# Side-chain swaps in an antibody Fv against N-(5'-phosphoribosyl)anthranilate isomerase

Target, N-(5'-phosphoribosyl)anthranilate isomerase from Eubacteriales: MNGNRFRNGSVQAPKVKICGITSEREIEFINELEINYVGFVFAKSRRQVSVHHAVKLRKALRGDIMAVGVFTEADPSEINKVAEICGIDIIQLHCSGDTGQGQFSLPVWKAVRVKDNKEELIKALDGPYDAFVLDTYVKDKTGGTGVAFNWHLARGLSEERKIVLAGGLTADNVAEAIRIVRPQVVDVSTGVEGTCGKDEKKVKAFLHAARHI

Starting Fv, with heavy (HC) and light (LC) chains each numbered sequentially: VH: EVQLQESGPSLVKPSQTLSLTCSVTGDDIVVYFWSWIRKFPGNKLEYMGYISYDENSYYHPSLKSRISITRDTSKNQYYLQLNSVTTEDTATYYCASAAGYVWGAGTTVTVSS VL: DIVLTQSPATLSVTPGDSVSLSCRASQSANTPIHWYQQKSHESPRLLIKYASRRASGIPSRFSGSGSGTDFTLSINSVETEDFGMYFCQQFYKRLFTFGGGTKLEIK

This is the structural model for those sequences.
């Protein structure tokens, strides 16, 4: 029984991931909250962290919070090396092809960009991955629209696959997303950001919404 | 601002169950994990355990067989039950947020016949 | 399991003295040490988080240092309001562990 055991009417909520952590100040308030995963982004983005900085952040992170390393197209041996140095627990992989199961020393979460075709989505949820991160197709890296994908495309998928739901989540929409998708994990980044990285009040509002479904 | 308040008996007889309530105001109990901590007469602190948002509880191994931490989200409260108490359980009991960044005022419980 | 050993058990000082309190972990846990103060008739309060960062509202005479297994709380020029118990704390394997405490008392 490894999927979400609860349906509508249950008090059991999905686990929560806060992605794109870049500062010790963010780690400090995360340590006070009931957060399950933290994402460190090694790929090029405005939230990218260096290996050296990630090591410092990981050491400050509460020991029961799992560190997810977010990578794009890179040599698996380089990814494994960064993950070992930084104390990463899970590799989240954003690549266009299959990399192959035996090349990684850690569990792998495969990112899947959700368009508008359920058959393509179901087919993309294949391969030797420990979870699938469903993310909205993003043209604009500034995140200008905040539009989530049609969650009804992902209805029922969590019954046979571990689903990490991402893409445009906020405190205002996460309860609806959970009710439709029933993911094991919800993953938020920009939806809980303020002017200087992650905003504690927005993170708390997100947790409240995700846990009162 | 989060505030915590313990309530329950001040005197419990040996072999009985100690039951305490922590009432939380100023924040929702589902966003933090919540702890019970006690201070013995010799000024020693013991972390007893905590309850997670999903109602899973985690206990100090020495107490595992006789401790229970539960919650009621509709009342924004969480609870301690400690079974089969002895005089060695005489302590001041605190509820606390997470690691202990916010503490209740504490309630002194004496276990005596 | 982690055992936190604080020394000395009691430290008798005159106001104005500068003091250091020791906390030694039985093994490195890769997690930070926090320091708490408990005055008579009060609940514990957080003084220092992450070995060296003062909590909000804590006077600058309190400072923390150390890493690995050896940690120190320093109080420059002890004031009469500083007397009481001091505890170190560390999170390990889903539980928090407290040190045995140091009592700071007037000489």
């Amino acid at each position: 029984m490894n999927g979400n055991r609860f349906r509508n009417g249950s008090v059991q909520a999905p686990k929560v991931k806060i992605c794109g952590i870049t500062s010790e100040r963010e780690i400090e308030f995360i340590n006070e909250l009931e957060i399950n995963y933290v994402g460190f982004v090694f790929a090029k983005s405005r939230r990218q962290v260096s290996v050296h900085h990630a090591v410092k952040l990981r050491k400050a992170l509460r020991g029961d919070i799992m560190a997810v390393g977010v990578f794009t197209e890179a040599d698996p041996s380089e990814i494994n090396k960064v993950a070992e140095i930084c104390g990463i627990d899970i590799i989240q992989l954003h690549c266009s092809g299959d990399t192959g199961q035996g090349q990684f020393s850690l569990p792998v979460w495969k990112a899947v960009r959700v368009k508008d075709n359920k058959e393509e989505l179901i087919k993309a949820l294949d391969g030797p991955y420990d979870a699938f991160v469903l993310d909205t197709y993003v043209k604009d890296k500034t995140g200008g629209t905040g539009v989530a994908f049609n969650w009804h495309l992902a209805r029922g998928l969590s019954e046979e696959r571990k689903i990490v739901l991402a893409g445009g989540l906020t405190a205002d929409n996460v309860a609806e997303a959970i009710r439709i998708v029933r993911p094991q994990v919800v993953d938020v980044s920009t939806g809980v950001e303020g002017t200087c990285g992650k905003d504690e009040k927005k993170v708390k509002a997100f947790l409240h919404a995700a846990r009162h479904i | 601002e989060v505030q915590l308040q313990e309530s329950g008996p001040s005197l419990v007889k040996p072999s009985q169950t100690l039951s305490l309530t922590c009432s939380v105001t100023g924040d929702d109990i589902v966003v933090y994990f919540w702890s019970w901590i006690r201070k013995f007469p010799g000024n020693k602190l013991e972390y007893m355990g905590y309850i997670s948002y999903d109602e899973n509880s985690y206990y100090h191994p020495s107490l595992k067989s006789r401790i229970s931490i539960t919650r009621d989200t509709s009342k924004n409260q969480y609870y301690l039950q400690l079974n089969s108490v002895t005089t060695e359980d005489t302590a001041t009991y605190y509820c606390a947020s997470a690691a202990g960044y916010v503490w209740g005022a504490g309630t002194t419980v004496t276990v005596s016949s | 399991d982690i055992v936190l050993t604080q020394s000395p058990a009691t430290l008798s000082v005159t106001p104005g003295d500068s003091v250091s309190l020791s906390c030694r972990a039985s093994q490195s846990a890769n997690t930070p040490i926090h320091w708490y103060q408990q005055k008579s008739h009060e609940s514990p309060r957080l003084l220092i988080k992450y070995a060296s960062r003062r909590a909000s509202g804590i006077p600058s005479r309190f400072s923390g240092s150390g890493s690995g297994t050896d940690f120190t709380l320093s109080i420059n020029s002890v004031e009469t309001e500083d007397f009481g118990m001091y505890f170190c704390q560390q999170f390990y394997k889903r539980l928090f562990t407290f040190g045995g405490g140091t009592k700071l008392e007037i000489k």

Every structure and binding effect described here was computed rather than measured.

## Round 1: HC A98R

HC A98R was predicted to make the binder less sticky toward the target than the starting design. This CDR-H3 swap replaced a methyl group with a long, positive side chain, but neither version had a reliable pose to explain the loss. The starting design remained the template, the best design so far.

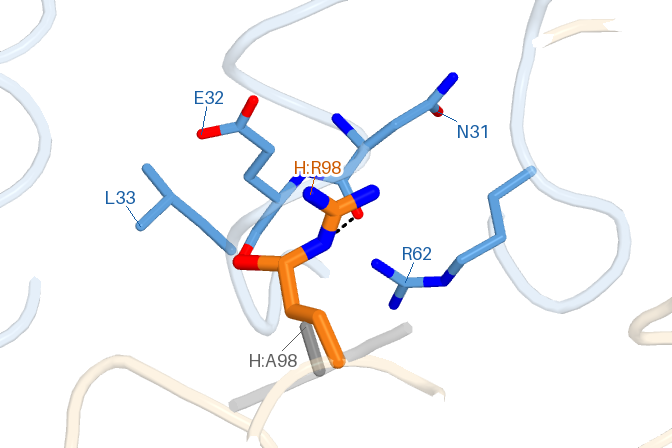
HC A98R with target N31, E32, L33 and R62, showing the old side chain in gray, the new one in orange and target residues in blue. These views use one predicted model apiece and draw its polar contacts as dashes; only those that persist from model to model count as bonds in the text.

## Round 2: HC F33L + HC S52V + LC Y50F

Modelled binding of HC F33L + HC S52V + LC Y50F was weaker than the template's. The swaps removed an aromatic ring from CDR-H1 and hydroxyl groups from CDR-H2 and CDR-L2. The binder's placement stayed uncertain, so no contact could be blamed.

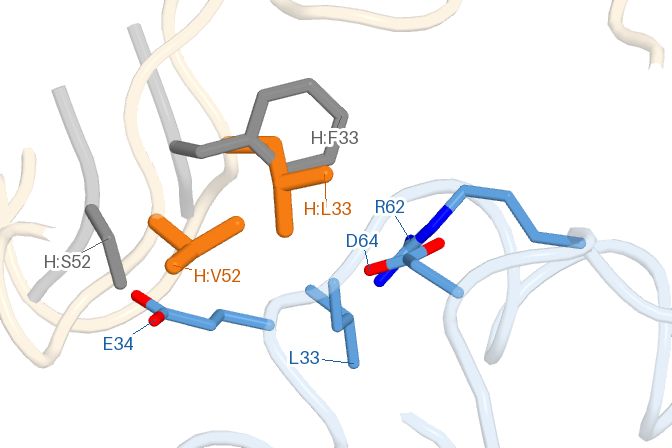
HC F33L + HC S52V with target L33, E34, R62 and D64.

## Round 3: HC V31R + HC Y53F + LC T31I

The model suggested that HC V31R + HC Y53F + LC T31I hindered recognition of the target. CDR-H1 gained a positive charge, while CDR-H2 and CDR-L1 lost hydroxyl groups. No dependable pose emerged, and the effects could not be separated.

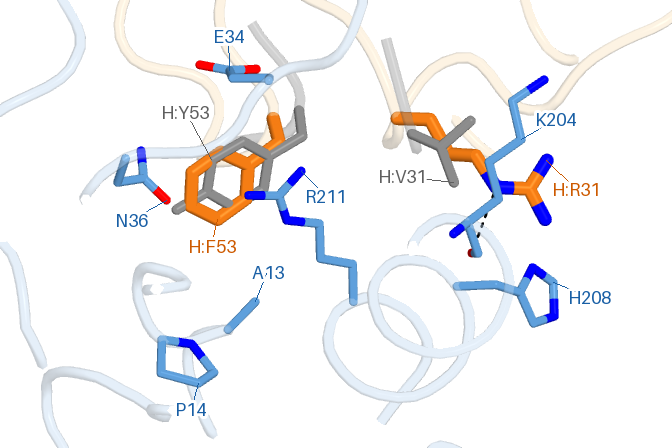
HC V31R + HC Y53F with target residues including P14, E34, K204, H208 and R211.

## Round 4: HC V30Q

The binder bearing HC V30Q was expected to stick worse than the template. A compact, branched CDR-H1 side chain became longer and polar, with no trustworthy contacts to show why that hurt.

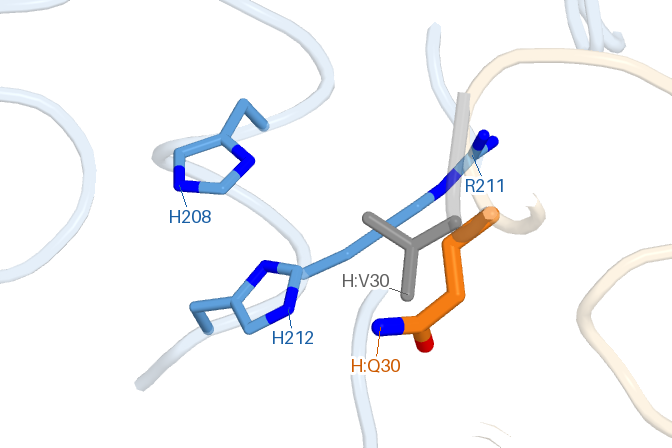
HC V30Q with target H208, R211 and H212.

## Round 5: HC D28S

HC D28S performed on par with the template in the predictions. Removing this negative charge from CDR-H1 left the pose unresolved, and the swap was not kept.

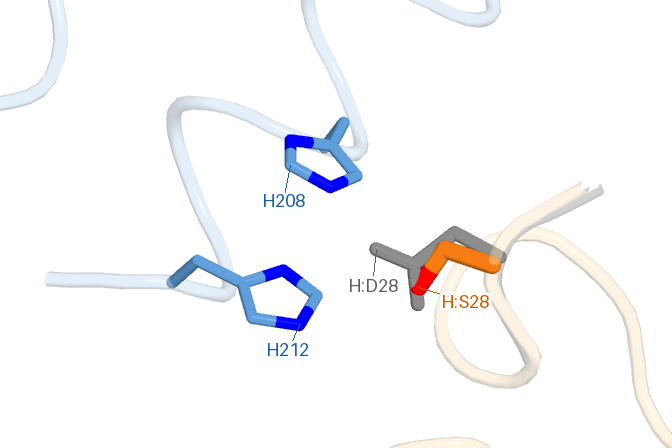
HC D28S with target H208 and H212.

## Round 6: HC V30A

In the model, HC V30A rendered the binder less sticky than the template. Both alanine and glutamine had now fallen short here, hinting that valine's branched shape suited the loop, although no settled pose supported that inference.

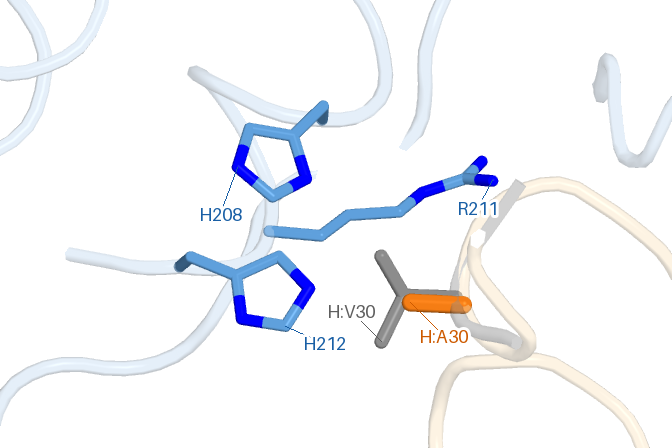
HC V30A with target H208, R211 and H212.

## Round 7: HC Y32H + HC S52A + HC A98G

For HC Y32H + HC S52A + HC A98G, computed binding was about level with the template's. Shrinking a residue in each HC binding loop still gave no clear placement on the target, and the template stayed unchanged.

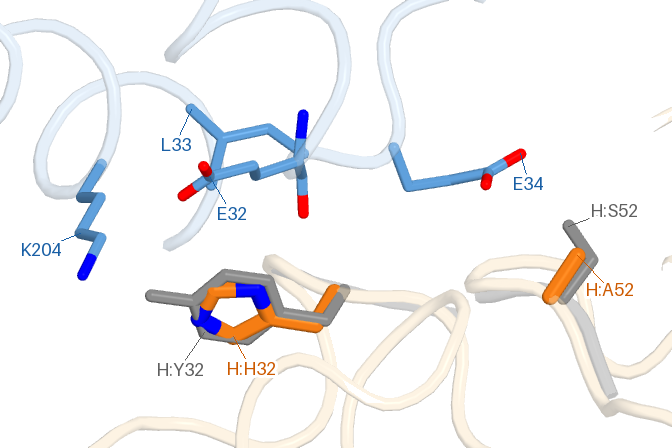
HC Y32H + HC S52A with target E32, L33, E34 and K204.

## Round 8: LC P32N

The model suggested that LC P32N greatly enhanced recognition of the target. The proline version had no reliable pose, whereas the variant adopted one in which LC N32, in CDR-L1, hydrogen-bonded to the backbone of target A60.

Proline restricts a loop's shape and cannot donate a hydrogen bond, while asparagine is more flexible and carries an amide that can. The gain may have come from the new bond, the freer loop, or both. This variant became the template.

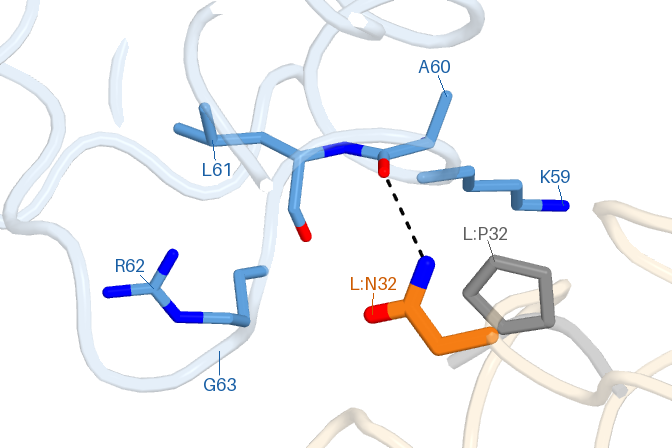
LC P32N with target K59, A60, L61, R62 and G63.

## Round 9: HC Y53E

With HC Y53E, the binder was predicted to stick far worse than the new template. In CDR-H2, HC Y53 had hydrogen-bonded to the backbone of target P14 and rested against target E34 and R211. With glutamate, the pose became uncertain again. Losing the ring's broad surface and placing a negative charge near target E34 were both plausible causes.

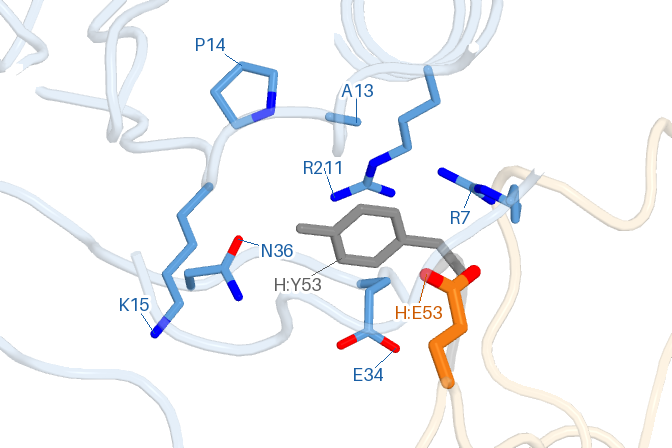
HC Y53E, laid onto the earlier design's pose, with target residues including P14, E34 and R211.

## Round 10: HC N56Q + HC A99N + LC Y92N

HC N56Q + HC A99N + LC Y92N performed worse than the template in the predictions. In CDR-L3, LC Y92 had lain against target G63 and shared a backbone-to-backbone hydrogen bond with it, but asparagine only grazed target G63 and D64. The HC positions made marginal contact at most, before or after.

Elsewhere, LC N32 lost its bond to target A60, and gains such as LC F91 meeting target R62 did not compensate. A looser hold on this stretch of target backbone may have been responsible, though no swap was isolated.

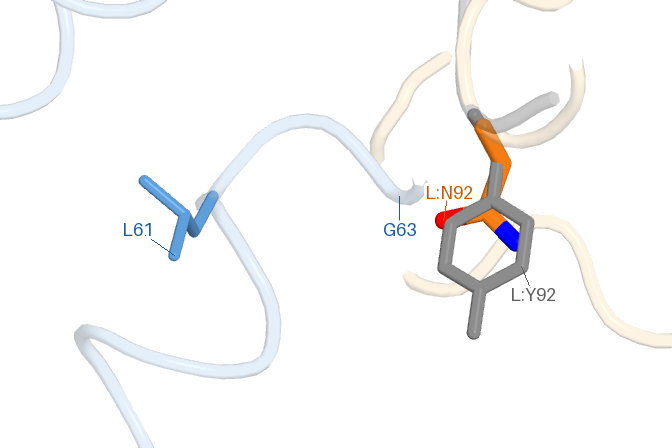
LC Y92N with target L61 and G63.

## Round 11: LC N30E

LC N30E left the modelled binder less sticky than the template. Either side chain at this CDR-L1 position lay against target K59, and glutamate formed no salt bridge with it. Hydrogen bonds even appeared from HC S52 to target E34 and from LC N32 to the backbone of target K59, so the contacts did not explain the decline.

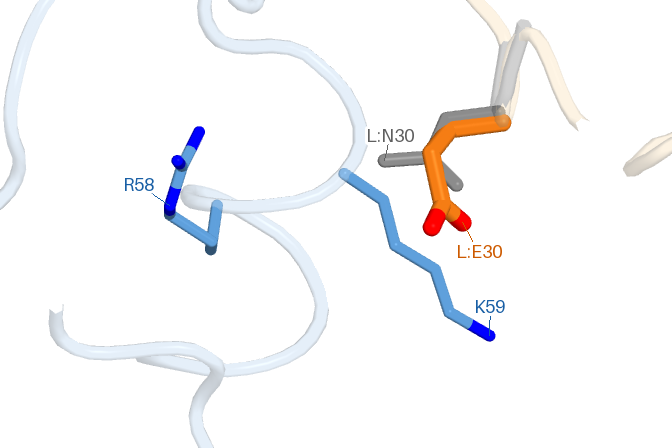
LC N30E with target R58 and K59.

## Round 12: HC V30H + LC F91W + LC F96W

Predicted binding of HC V30H + LC F91W + LC F96W was far weaker than the template's. HC H30 kept valine's contacts with target R211 and H212 and added a hydrogen bond to the latter. In CDR-L3, LC W91 pressed against target N31 and E32, whereas phenylalanine had only brushed target N31 and R62. LC W96 retained the packing against target R62.

However, the hydrogen bond from HC D28 to target H212 disappeared, as did the salt bridge from LC R94 to target E34 and the contact of LC Y50 with target A60. Together, the bulkier side chains may have nudged other residues out of place.

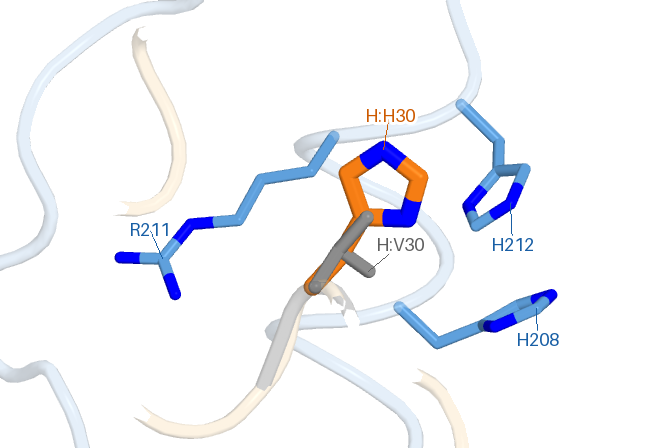
HC V30H with target H208, R211 and H212.

## Round 13: HC F33W + HC A99N + LC F91D

The model indicated that HC F33W + HC A99N + LC F91D severely hindered recognition. HC F33 had packed against target E34 and R62, while HC A99 and LC F91 had only skimmed the surface. The variant could not be placed reliably. Crowding by tryptophan or an unfavorably buried aspartate might have contributed, but neither was tested alone.

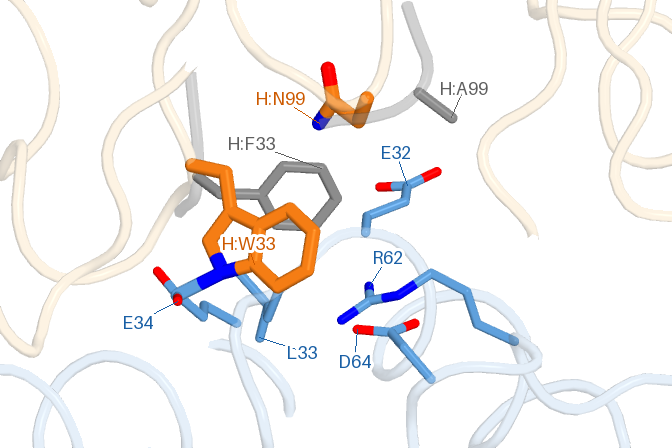
HC F33W + HC A99N with target E32, L33, E34, R62 and D64.

## Round 14: HC Y101K

The binder bearing HC Y101K was expected to stick about as well as the template. In CDR-H3, lysine leaned on target E32 as tyrosine had, forming no salt bridge, while HC S52 gained a hydrogen bond to target E34. The ring seemed dispensable, but the swap was not carried forward.

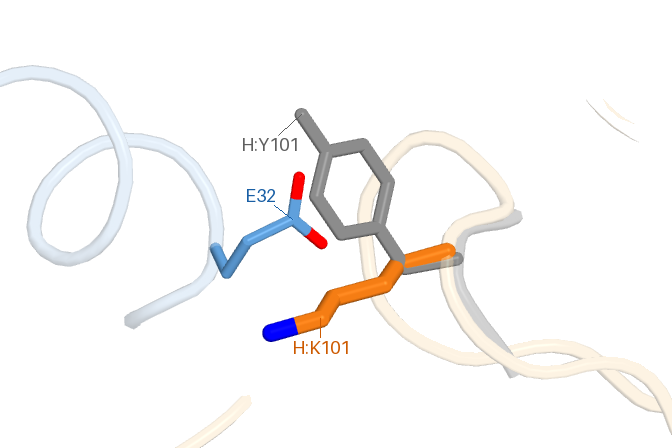
HC Y101K with target E32.

## Round 15: HC F33G + LC R94Q + LC F96Y

HC F33G + LC R94Q + LC F96Y performed better than the template in the predictions. LC R94 had formed salt bridges with target E34 and D64, but also sat near the positive target R62. Neutral LC Q94 instead bonded to target D64 through its own backbone. LC F96 had simply rested on target R62, whereas tyrosine, with its added hydroxyl, hydrogen-bonded to target R62 and D64.

HC G33 gave up the ring's packing and scarcely reached target E34, which the backbone of HC Y53 now engaged. LC F91 settled against target R62, although HC V31 lost contact with target K204 and H208, and LC K49 lost its salt bridge to target E28.

Less repulsion, more room and better hydrogen bonding around target R62 could have outweighed those losses, but the credit belonged to the set. All three swaps joined LC P32N in the template.

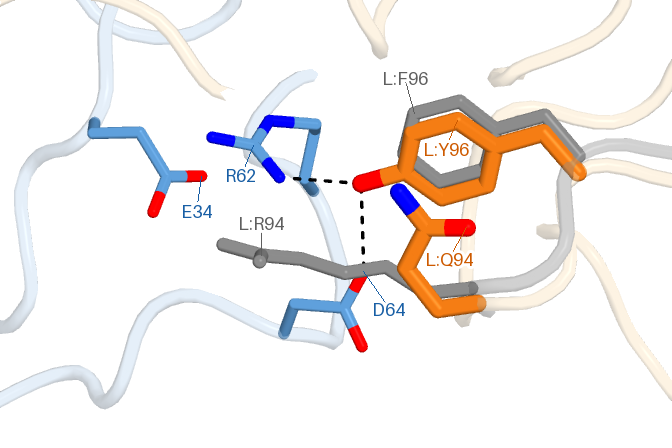
LC R94Q + LC F96Y with target E34, R62 and D64.

## Round 16: HC D28Y + LC N32F + LC R53T

HC D28Y + LC N32F + LC R53T was computed to make the binder far less sticky than the template. HC D28 had hydrogen-bonded to target H208 and H212, while tyrosine merely lay against the former. LC F32 traded the bond to target A60 for packing on target L61 and R62. In CDR-L2, LC T53 lost arginine's salt bridge to target E28.

LC N30 and LC T31 also let go of target K59, and gains elsewhere, including a salt bridge from HC E55 to target R7, fell short. Each swap removed a polar interaction, so any of them could have contributed.

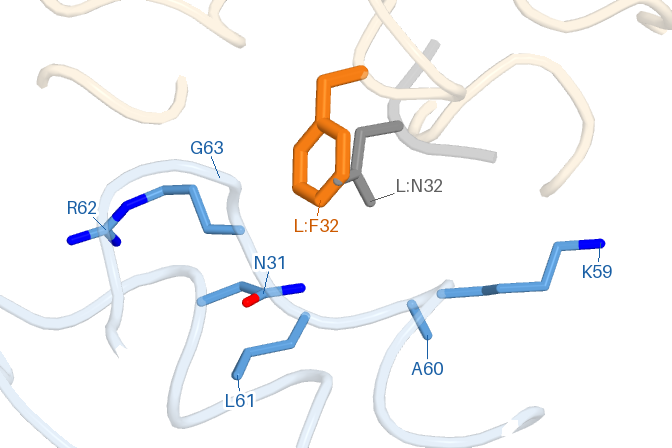
LC N32F with target N31, K59, A60, L61, R62 and G63.

## Round 17: HC V31I

Modelled binding of HC V31I was on par with the template's. This CDR-H1 position kept its backbone-to-backbone bond with target E34 and its packing on target L207, while exchanging contact with target L33 for target K204. The extra carbon appeared to be tolerated without benefit, so valine stayed.

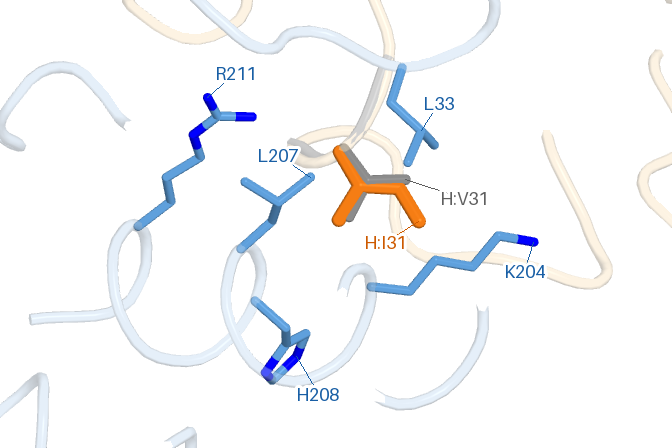
HC V31I with target L33, K204, L207, H208 and R211.

## The final design: HC F33G + LC P32N + LC R94Q + LC F96Y

The round 15 template was the best overall, with a confidently modelled interface and predicted binding far better than that of the starting design.

Final sequence: VH: EVQLQESGPSLVKPSQTLSLTCSVTGDDIVVYGWSWIRKFPGNKLEYMGYISYDENSYYHPSLKSRISITRDTSKNQYYLQLNSVTTEDTATYYCASAAGYVWGAGTTVTVSS VL: DIVLTQSPATLSVTPGDSVSLSCRASQSANTNIHWYQQKSHESPRLLIKYASRRASGIPSRFSGSGSGTDFTLSINSVETEDFGMYFCQQFYKQLYTFGGGTKLEIK

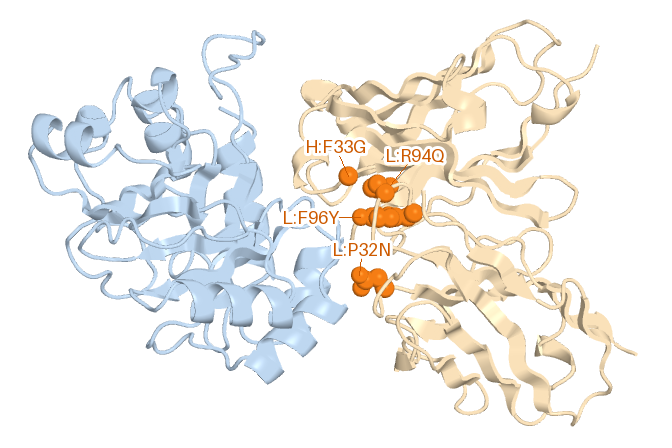
The whole final complex, with the target in pale blue, the binder in pale orange and the side chains that differ from the start as orange spheres.

## What this target wants from a binder

Along target K59 to D64, the predictions favored hydrogen-bonding partners on the LC. The clearest case was asparagine at LC 32, reaching the backbone of target A60. Neutral LC Q94 and hydroxyl-bearing LC Y96, together with the small HC G33, suited the region around target R62 and D64. LC N30, T31, F91 and Y92 completed this patch, while aromatic LC Y50 and positive LC R53 engaged target E28.

On the HC, the predictions favored tyrosine at position 53, against target E34 and R211, and compact, branched side chains at positions 30 and 31. In the preferred pose, acidic HC D27 and the hydrogen-bonding HC Y32 met target K204, and acidic HC D28 bonded to target H208 and H212. HC 101 accepted either tyrosine or lysine.

The predictions disfavored proline at LC 32, glutamate at HC 53 or LC 30, and combinations that added bulky rings or stripped away polar contacts. Neither extra contacts nor an opposite charge nearby guaranteed stronger predicted binding.